Editing an antibody Fv against a Mycolicibacterium protein

The target is an alcohol dehydrogenase GroES-like domain-containing protein from Mycolicibacterium, or possibly one domain of it.

Target sequence: MSEVKPTLPAQLCAGDRIHLAPLTRYALTETTREQRVAACEGPVEVIGHDRDGSRIVLRTAVFDVAVPSTVEVGRVIG

Starting Fv, with heavy (H:) and light (L:) chains each numbered sequentially: VH: EVQLLESGGGLVQPGGSLRLSCAASGFTFSEYNMNWVRQAPGKGLEWVSSIEPYRGSAYYADSLKGRFTISRDNSKNTLYLQMNSLRAEDTAVYYCARQENDRFAIWGQGTLVTVSS VL: QSVLTQPPSASGTPGQRVTISCTGTSSNIGRRQLFSWYQQLPGTAPKLLIYGNNKRPSGVPNRFSGSKSGTSASLAISGLRSEDFADYYCGTRLRGSNTYVFGGGTRLEIK

Structure prediction before any mutation:
Amino acid sequence: MSEVKPTLPAQLCAGDRIHLAPLTRYALTETTREQRVAACEGPVEVIGHDRDGSRIVLRTAVFDVAVPSTVEVGRVIG
Amino acid sequence: EVQLLESGGGLVQPGGSLRLSCAASGFTFSEYNMNWVRQAPGKGLEWVSSIEPYRGSAYYADSLKGRFTISRDNSKNTLYLQMNSLRAEDTAVYYCARQENDRFAIWGQGTLVTVSS
Amino acid sequence: QSVLTQPPSASGTPGQRVTISCTGTSSNIGRRQLFSWYQQLPGTAPKLLIYGNNKRPSGVPNRFSGSKSGTSASLAISGLRSEDFADYYCGTRLRGSNTYVFGGGTRLEIK
Repeated sequence: MSEVKPTLPAQLCAGDRIHLAPLTRYALTETTREQRVAACEGPVEVIGHDRDGSRIVLRTAVFDVAVPSTVEVGRVIG
Repeated sequence: EVQLLESGGGLVQPGGSLRLSCAASGFTFSEYNMNWVRQAPGKGLEWVSSIEPYRGSAYYADSLKGRFTISRDNSKNTLYLQMNSLRAEDTAVYYCARQENDRFAIWGQGTLVTVSS
Repeated sequence: QSVLTQPPSASGTPGQRVTISCTGTSSNIGRRQLFSWYQQLPGTAPKLLIYGNNKRPSGVPNRFSGSKSGTSASLAISGLRSEDFADYYCGTRLRGSNTYVFGGGTRLEIK
């Protein structure tokens, strides 16, 4: 059974799975409809992260986001 | 002021080992992806390795797999590169670089590694 | 074979505009990849010149500009000056990975 753990973006690593759809407003580039649909279909894999000032860039399999460092991300465990 | 200072370069024989250090100051070292980039004499820049700040995932250029190990000690604000089984083609200036998203905004002055018989 | 191809040299005269290309392949470079450019003056460490395809860090003159088309990038330098004699490198993250690549570099000569 999957569990969702609120996780700060700087603590995410490659291979983690997250709920990406709630983070769409932080997208680095304009998202396509296909990308937005994919983000809603289930957990999305994190490819990596990079700090950019007060934000953490999360690179994902679907689209990249720059999340404020204090905004918790839904990390899927299990 | 943000600074990176490499050390540990020198002359080493083929097959030998060397450990490079990069002392960081002026920023929260533990929050940044850190990188090594090298440049052989008269040649271009070659990315070597990077390491993530928290769970320490490391990535390497394909040509260097198995011989080099990047590591970091966040309590000492120091990045390391352990180089084993050194070859003549590893002769280069090795730069430490702080990554910001898609770019290397901060570079050290470099440390020279010479691999020669 | 380099993933990012740059001409090995370029030249111009003082006051002219020069463009340096950086050609990527679609198999290695994603359409959303962000390119950076680095200037390396003789005997010095590289310095970030352009990031995010077209953004300049503080302290870089506006005569340096960058652009991107598909999987390729371009650095333009207007109003060439003798101090622009340097090597210029493009760089980007490889598609779908956490690894990075540089172009082979372009030596810019001011004649």

Every structure and binding outcome here comes from computation, not measurement.

Q: Binder residue H:Arg55, in CDR-H2, rests against the target's Cys13, forms a salt bridge with Asp16 and sits near Arg75. L:Arg32, in CDR-L1, has no steady contact. How would H:Arg55Asn/L:Arg32Tyr change the interaction with the target?

A: It is predicted to weaken it greatly, and the starting design remains the running best. No reliable pose emerges. Losing the contacts of H:Arg55 is a plausible cause, but the two edits cannot be separated.

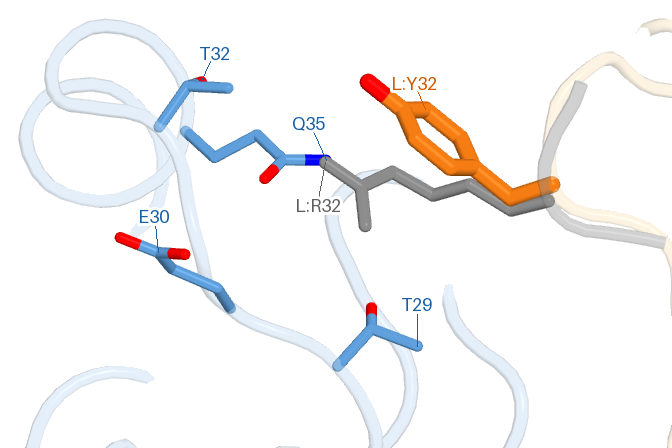
L:Arg32Tyr is laid onto the earlier pose near target Thr29, Glu30, Thr32 and Gln35, with the old side chain gray, the new one orange and target residues blue. In every panel, a dashed line is a polar contact in that particular model; the text follows the consensus of the predictions, so the two can differ.

Q: H:Ser57, in CDR-H2, makes no consistent contact with the target. Should H:Ser57Asp be avoided?

A: No, it boosts predicted binding and is carried forward. The aspartate only grazes target Cys13 and Ala14. Nearby, H:Arg55 trades its Asp16 salt bridge for a hydrogen bond to the Ala14 backbone and escapes the like charge of Arg75, while H:Gln99 loses its bond to target Asp50. The benefit may be indirect, with the new acid repositioning H:Arg55.

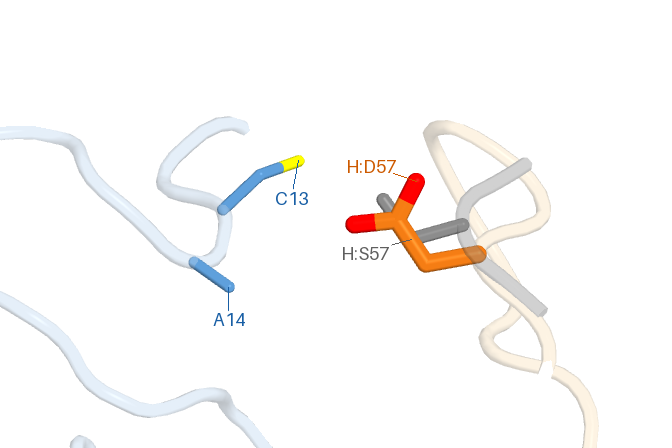
H:Ser57Asp is shown beside target Cys13 and Ala14.

Q: H:Tyr54, in CDR-H2, lies against target Gln11, and L:Gly96, in CDR-L3, brushes Ile47. Does H:Tyr54Asp/L:Gly96Ser compromise binding?

A: Yes, predicted binding is badly compromised, and both edits are dropped. The complex cannot be modelled with confidence. The cost may lie in losing the aromatic packing, the glycine's backbone freedom, or both.

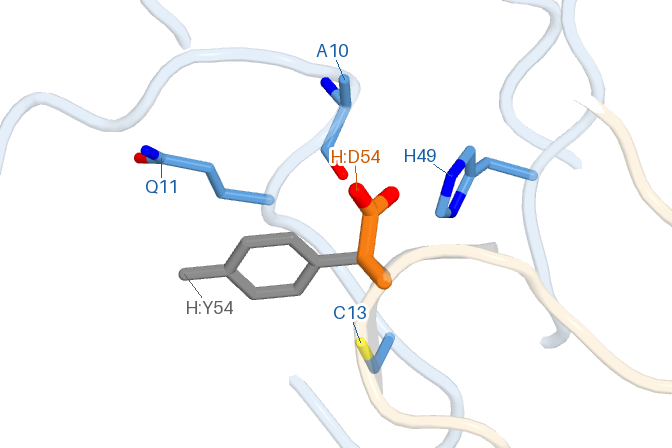
H:Tyr54Asp is laid onto the earlier pose near target Ala10, Gln11, Cys13 and His49.

Q: H:Asp102, in CDR-H3, has no steady partner, and L:Arg32 now just reaches target Gln35. Does the H:Asp102Ser/L:Arg32Ser variant outperform the running best at binding?

A: Yes, it is predicted to, and both edits stay. H:Ser102 hydrogen-bonds to target Arg59 and, through its backbone, to Asp50, while L:Ser32 skims Thr29. Around target Asp50, H:Gln99 regains its hydrogen bond, H:Asn33 swaps one for packing, and L:Arg93 loses its salt bridge. The H:Glu31 backbone also gains a bond to target Arg51. A small neutral side chain probably suits the space beside Asp50 better than another aspartate, though either edit could be responsible.

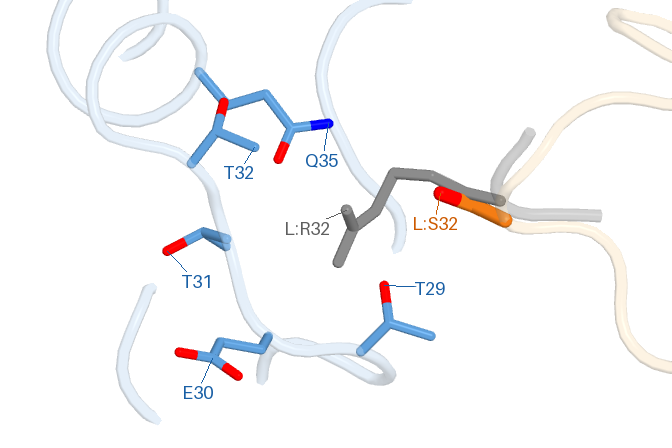
L:Arg32Ser is shown with target Thr29, Glu30, Thr31, Thr32 and Gln35.

Q: H:Asn33, in CDR-H1, hydrogen-bonds to the backbone of target His49 and sits against Asp50. Does H:Asn33Asp make this a better binder?

A: No, the prediction is a far worse one with no dependable pose, so asparagine stays. Aspartate has nearly the same shape but lacks the amide's hydrogen-bond donor. It would also put a negative charge against Asp50, and both changes probably hurt.

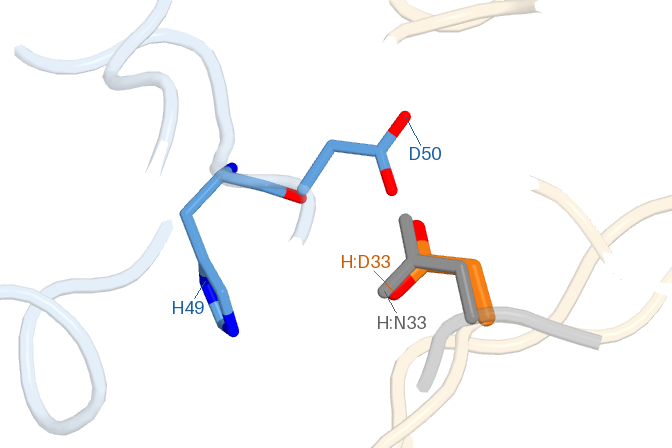
H:Asn33Asp is shown with target His49 and Asp50.

Q: In CDR-H3, H:Gln99 packs against and hydrogen-bonds to target Asp50, while H:Ser102 bonds to Asp50 and Arg59. How would H:Gln99Arg/H:Ser102Thr change the interaction?

A: It is expected to weaken it sharply, and neither edit is kept. The model finds no convincing arrangement. An arginine could be repelled by target Arg59, and threonine's extra methyl group could crowd the loop, but their shares are unknown.

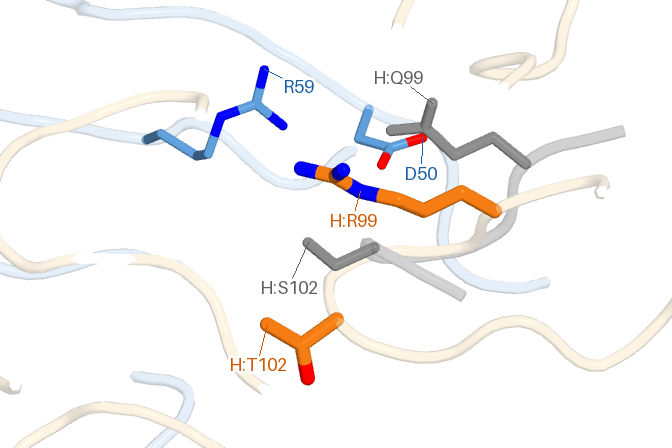
H:Gln99Arg/H:Ser102Thr is shown with target Asp50 and Arg59.

Q: H:Gln99 still lies against target Asp50 and hydrogen-bonds to it. Should H:Gln99Glu be avoided?

A: No, computed binding improves, and this becomes the running best. Glutamate keeps the packing, gives up the hydrogen bond and forms a salt bridge with target Arg59. That pairing apparently outweighs the cost of sitting near the negative Asp50.

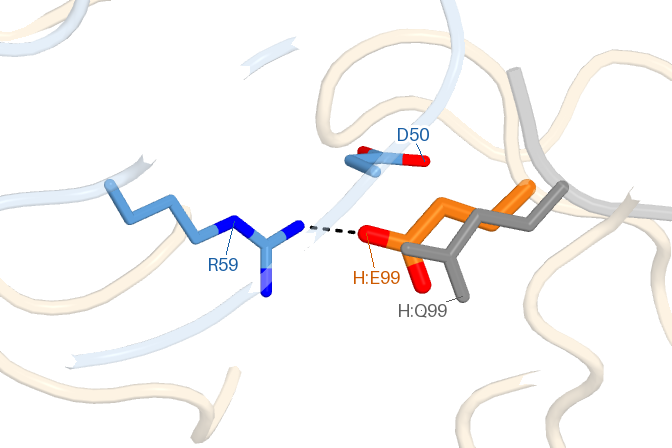
H:Gln99Glu is shown with target Asp50 and Arg59.

Q: L:Asn98, in CDR-L3, hydrogen-bonds to target Arg59 and the backbone of Ile47. Does L:Asn98Arg compromise binding?

A: Yes, severely in the prediction, and the edit is discarded. No trustworthy pose is found. The short amide can both donate and accept hydrogen bonds, whereas arginine is probably too long here and brings a positive charge toward Arg59.

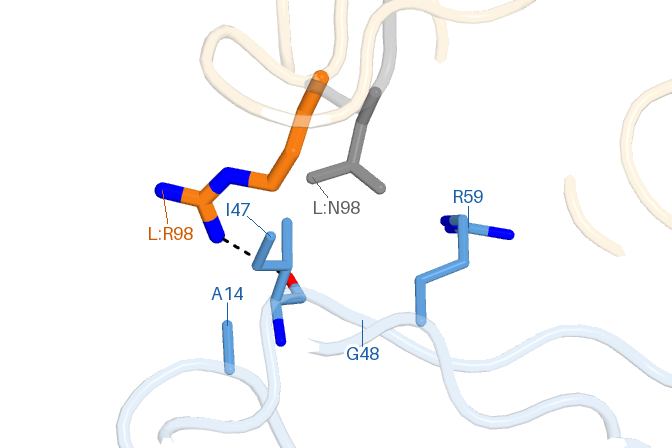
L:Asn98Arg is shown with target Ala14, Ile47, Gly48 and Arg59.

Q: H:Asp57 lightly touches target Cys13 and Ala14. Does the H:Asp57Glu variant outperform the running best?

A: No, it underperforms in predicted binding, so aspartate stays. Glutamate makes no steady contact, and H:Arg55 leaves the Ala14 backbone to pair with target Asp16 again, close to Arg75. The charge is unchanged, so its exact placement seems to matter.

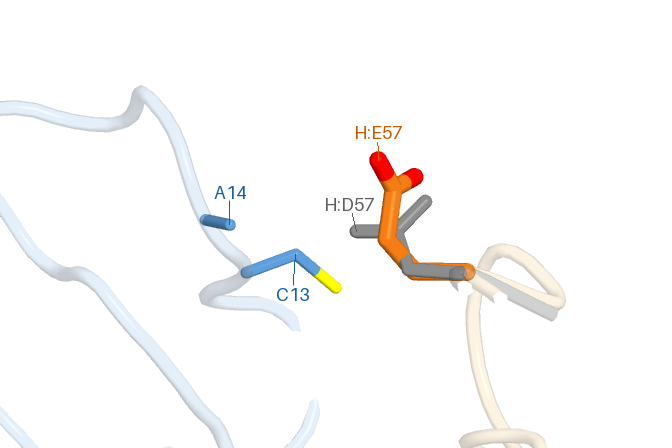
H:Asp57Glu is shown beside target Cys13 and Ala14.

Q: L:Asn98 bonds to the target's Ile47 backbone and Arg59, and its CDR-L3 neighbour L:Tyr100 also bonds to Arg59. Does L:Asn98Gly/L:Tyr100Phe make this a better binder?

A: No, it is modelled as a worse one and is set aside. Neither new residue holds a contact, as might be expected from removing an amide and a hydroxyl. H:Tyr59 picks up a bond to the Ile47 backbone and L:Leu34 settles against target Leu28, but these seem insufficient to compensate.

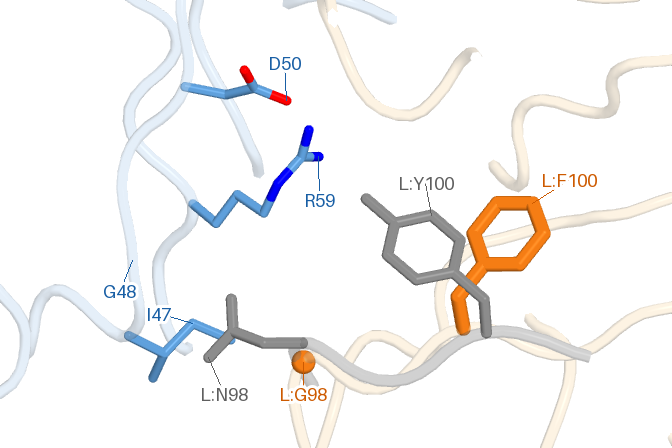
L:Asn98Gly/L:Tyr100Phe is shown with target Ile47, Gly48, Asp50 and Arg59.

Q: L:Asn98 links the target's Ile47 backbone and Arg59. How would L:Asn98Tyr change the interaction?

A: It would greatly weaken predicted binding, and the running best stands. The variant has no well-defined placement on the target. A bulky ring probably cannot reproduce the close-range hydrogen bonds of asparagine.

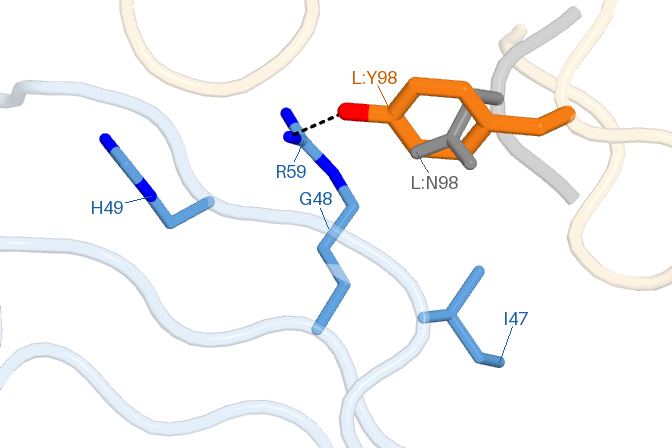
L:Asn98Tyr is shown with target Ile47, Gly48, His49 and Arg59.

Q: H:Glu31, in CDR-H1, leans on target Arg51 and hydrogen-bonds to it through its own backbone. Should H:Glu31Asp be avoided?

A: Not necessarily; it is about neutral for predicted binding, though the running best keeps glutamate. Aspartate still packs against Arg51 and makes a salt bridge in place of the backbone bond, which looks like an even trade.

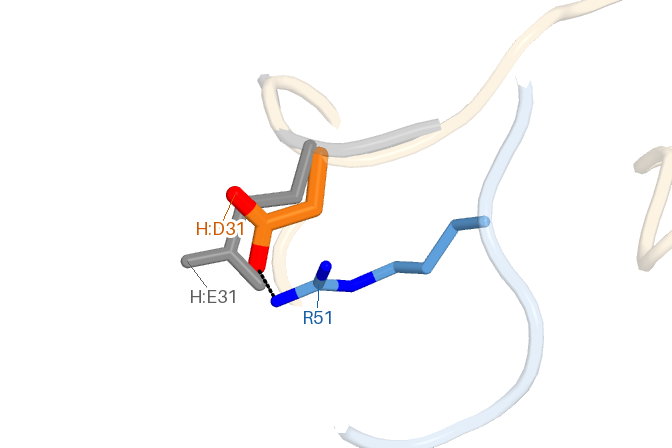
H:Glu31Asp is shown with target Arg51.

Q: L:Tyr100 hydrogen-bonds to target Arg59. Does L:Tyr100Glu compromise binding?

A: Yes, computed binding falls steeply, and tyrosine is retained. An acid near arginine sounds attractive, but no credible pose results. Glutamate may fail to fill the ring's space, or add too much negative charge near target Asp50 and H:Glu99.

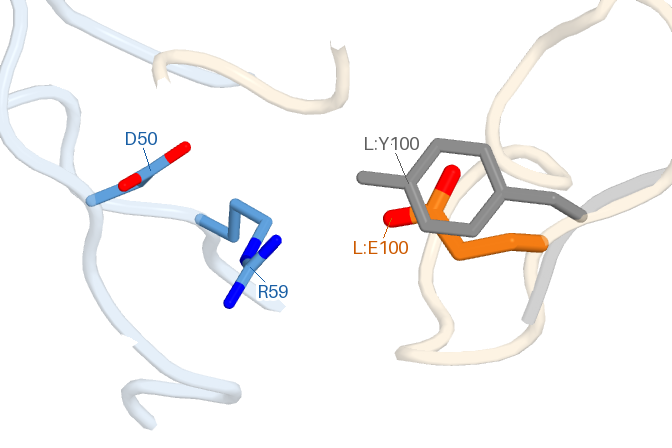
L:Tyr100Glu is shown with target Asp50 and Arg59.

Q: H:Glu99 sits against target Asp50 and forms a salt bridge with Arg59, while H:Ser102 hydrogen-bonds to both. Does the H:Glu99Gln/H:Ser102Thr variant outperform the running best?

A: No, it is predicted to underperform by a wide margin and is not kept. H:Gln99 bonds to Asp50, but the Arg59 salt bridge is gone and H:Thr102 has no stable contact. H:Asn33 trades its packing on Asp50 for a hydrogen bond, and L:Arg93 regains its salt bridge there. Meanwhile, H:Glu31 and H:Glu52 lose their bonds to target Arg51 and His49, respectively. Releasing Arg59 at both edited positions is a likely cause, though this comparison does not divide the blame.

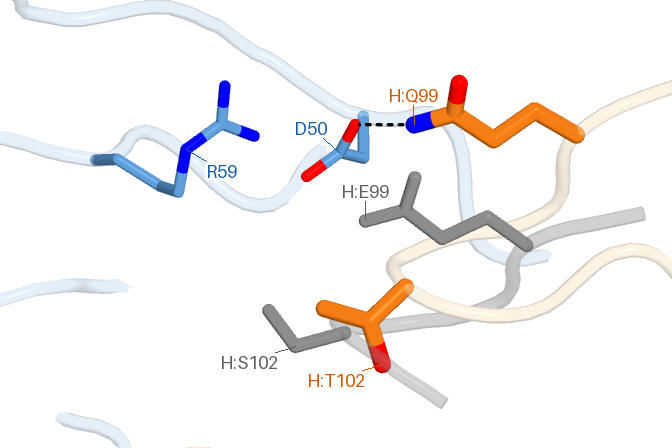
H:Glu99Gln/H:Ser102Thr is shown with target Asp50 and Arg59.

Q: H:Asp57 grazes target Cys13 and Ala14, and L:Ser97, in CDR-L3, brushes Ile47. Does H:Asp57Asn/L:Ser97Ile make this a better binder?

A: No, a much worse one by prediction, so neither edit stays. Asparagine keeps the faint contacts, while isoleucine makes no steady ones. H:Arg55 again leaves target Ala14 for Asp16, and H:Glu52 and H:Pro53 gain packing on target Gly48 and His49. The arginine's shift fits a steering role for H:Asp57, but the contacts do not explain so large a drop, and the isoleucine may contribute.

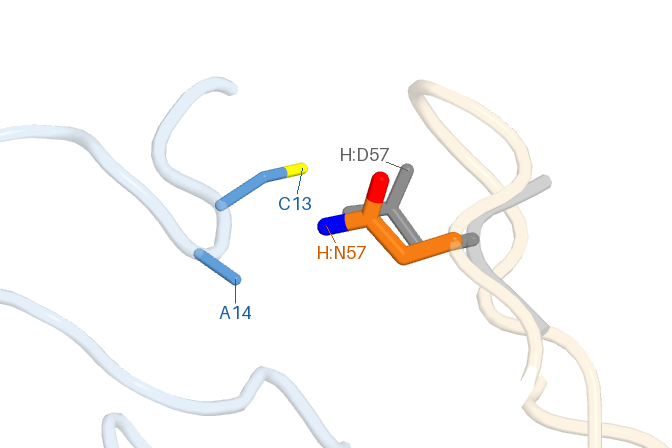
H:Asp57Asn is shown beside target Cys13 and Ala14.

The best design overall carries H:Ser57Asp/H:Gln99Glu/H:Asp102Ser/L:Arg32Ser. It is predicted to bind far better than the starting design, and its interface is modelled with confidence.

Final sequence: VH: EVQLLESGGGLVQPGGSLRLSCAASGFTFSEYNMNWVRQAPGKGLEWVSSIEPYRGDAYYADSLKGRFTISRDNSKNTLYLQMNSLRAEDTAVYYCAREENSRFAIWGQGTLVTVSS VL: QSVLTQPPSASGTPGQRVTISCTGTSSNIGRSQLFSWYQQLPGTAPKLLIYGNNKRPSGVPNRFSGSKSGTSASLAISGLRSEDFADYYCGTRLRGSNTYVFGGGTRLEIK

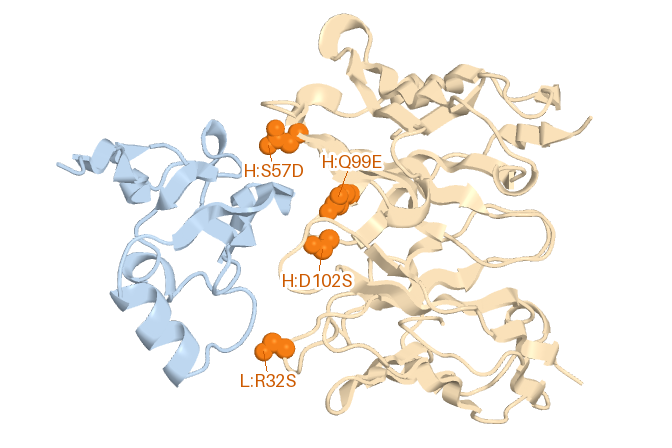
The whole final complex is shown with the target pale blue, the binder pale orange and the side chains that differ from the start as orange spheres.

The predictions favor a closely fitted polar network around the target's Ile47 to Asp52 strand and nearby Arg59. That arginine takes a salt bridge from H:Glu99 and hydrogen bonds from three neutral residues: the small H:Ser102, the short amide L:Asn98 and the aromatic L:Tyr100. Along the strand, L:Asn98 bonds to the backbone of Ile47, H:Asn33 and H:Glu52 to that of His49, and H:Asn101 to that of Arg51.

Around this core, the models pair H:Arg103 with target Asp52 and L:Arg93 with Asp64, and pack H:Tyr32 against Arg51, although no edit tests these positions. Either acid serves at H:31. At H:57, aspartate is favored, being the only residue tried with which H:Arg55 bonds to the target's Ala14 backbone.

The predictions argue against acids at H:33 and L:100, large side chains at L:98 and a longer acid at H:57. Evidence from paired edits is less certain, but suggests keeping H:Tyr54 and H:Arg55 and avoiding arginine at H:99 and threonine at H:102. Near target Asp50 and Arg59, an added negative charge appears to help only where it reaches the arginine and preserves the existing fit.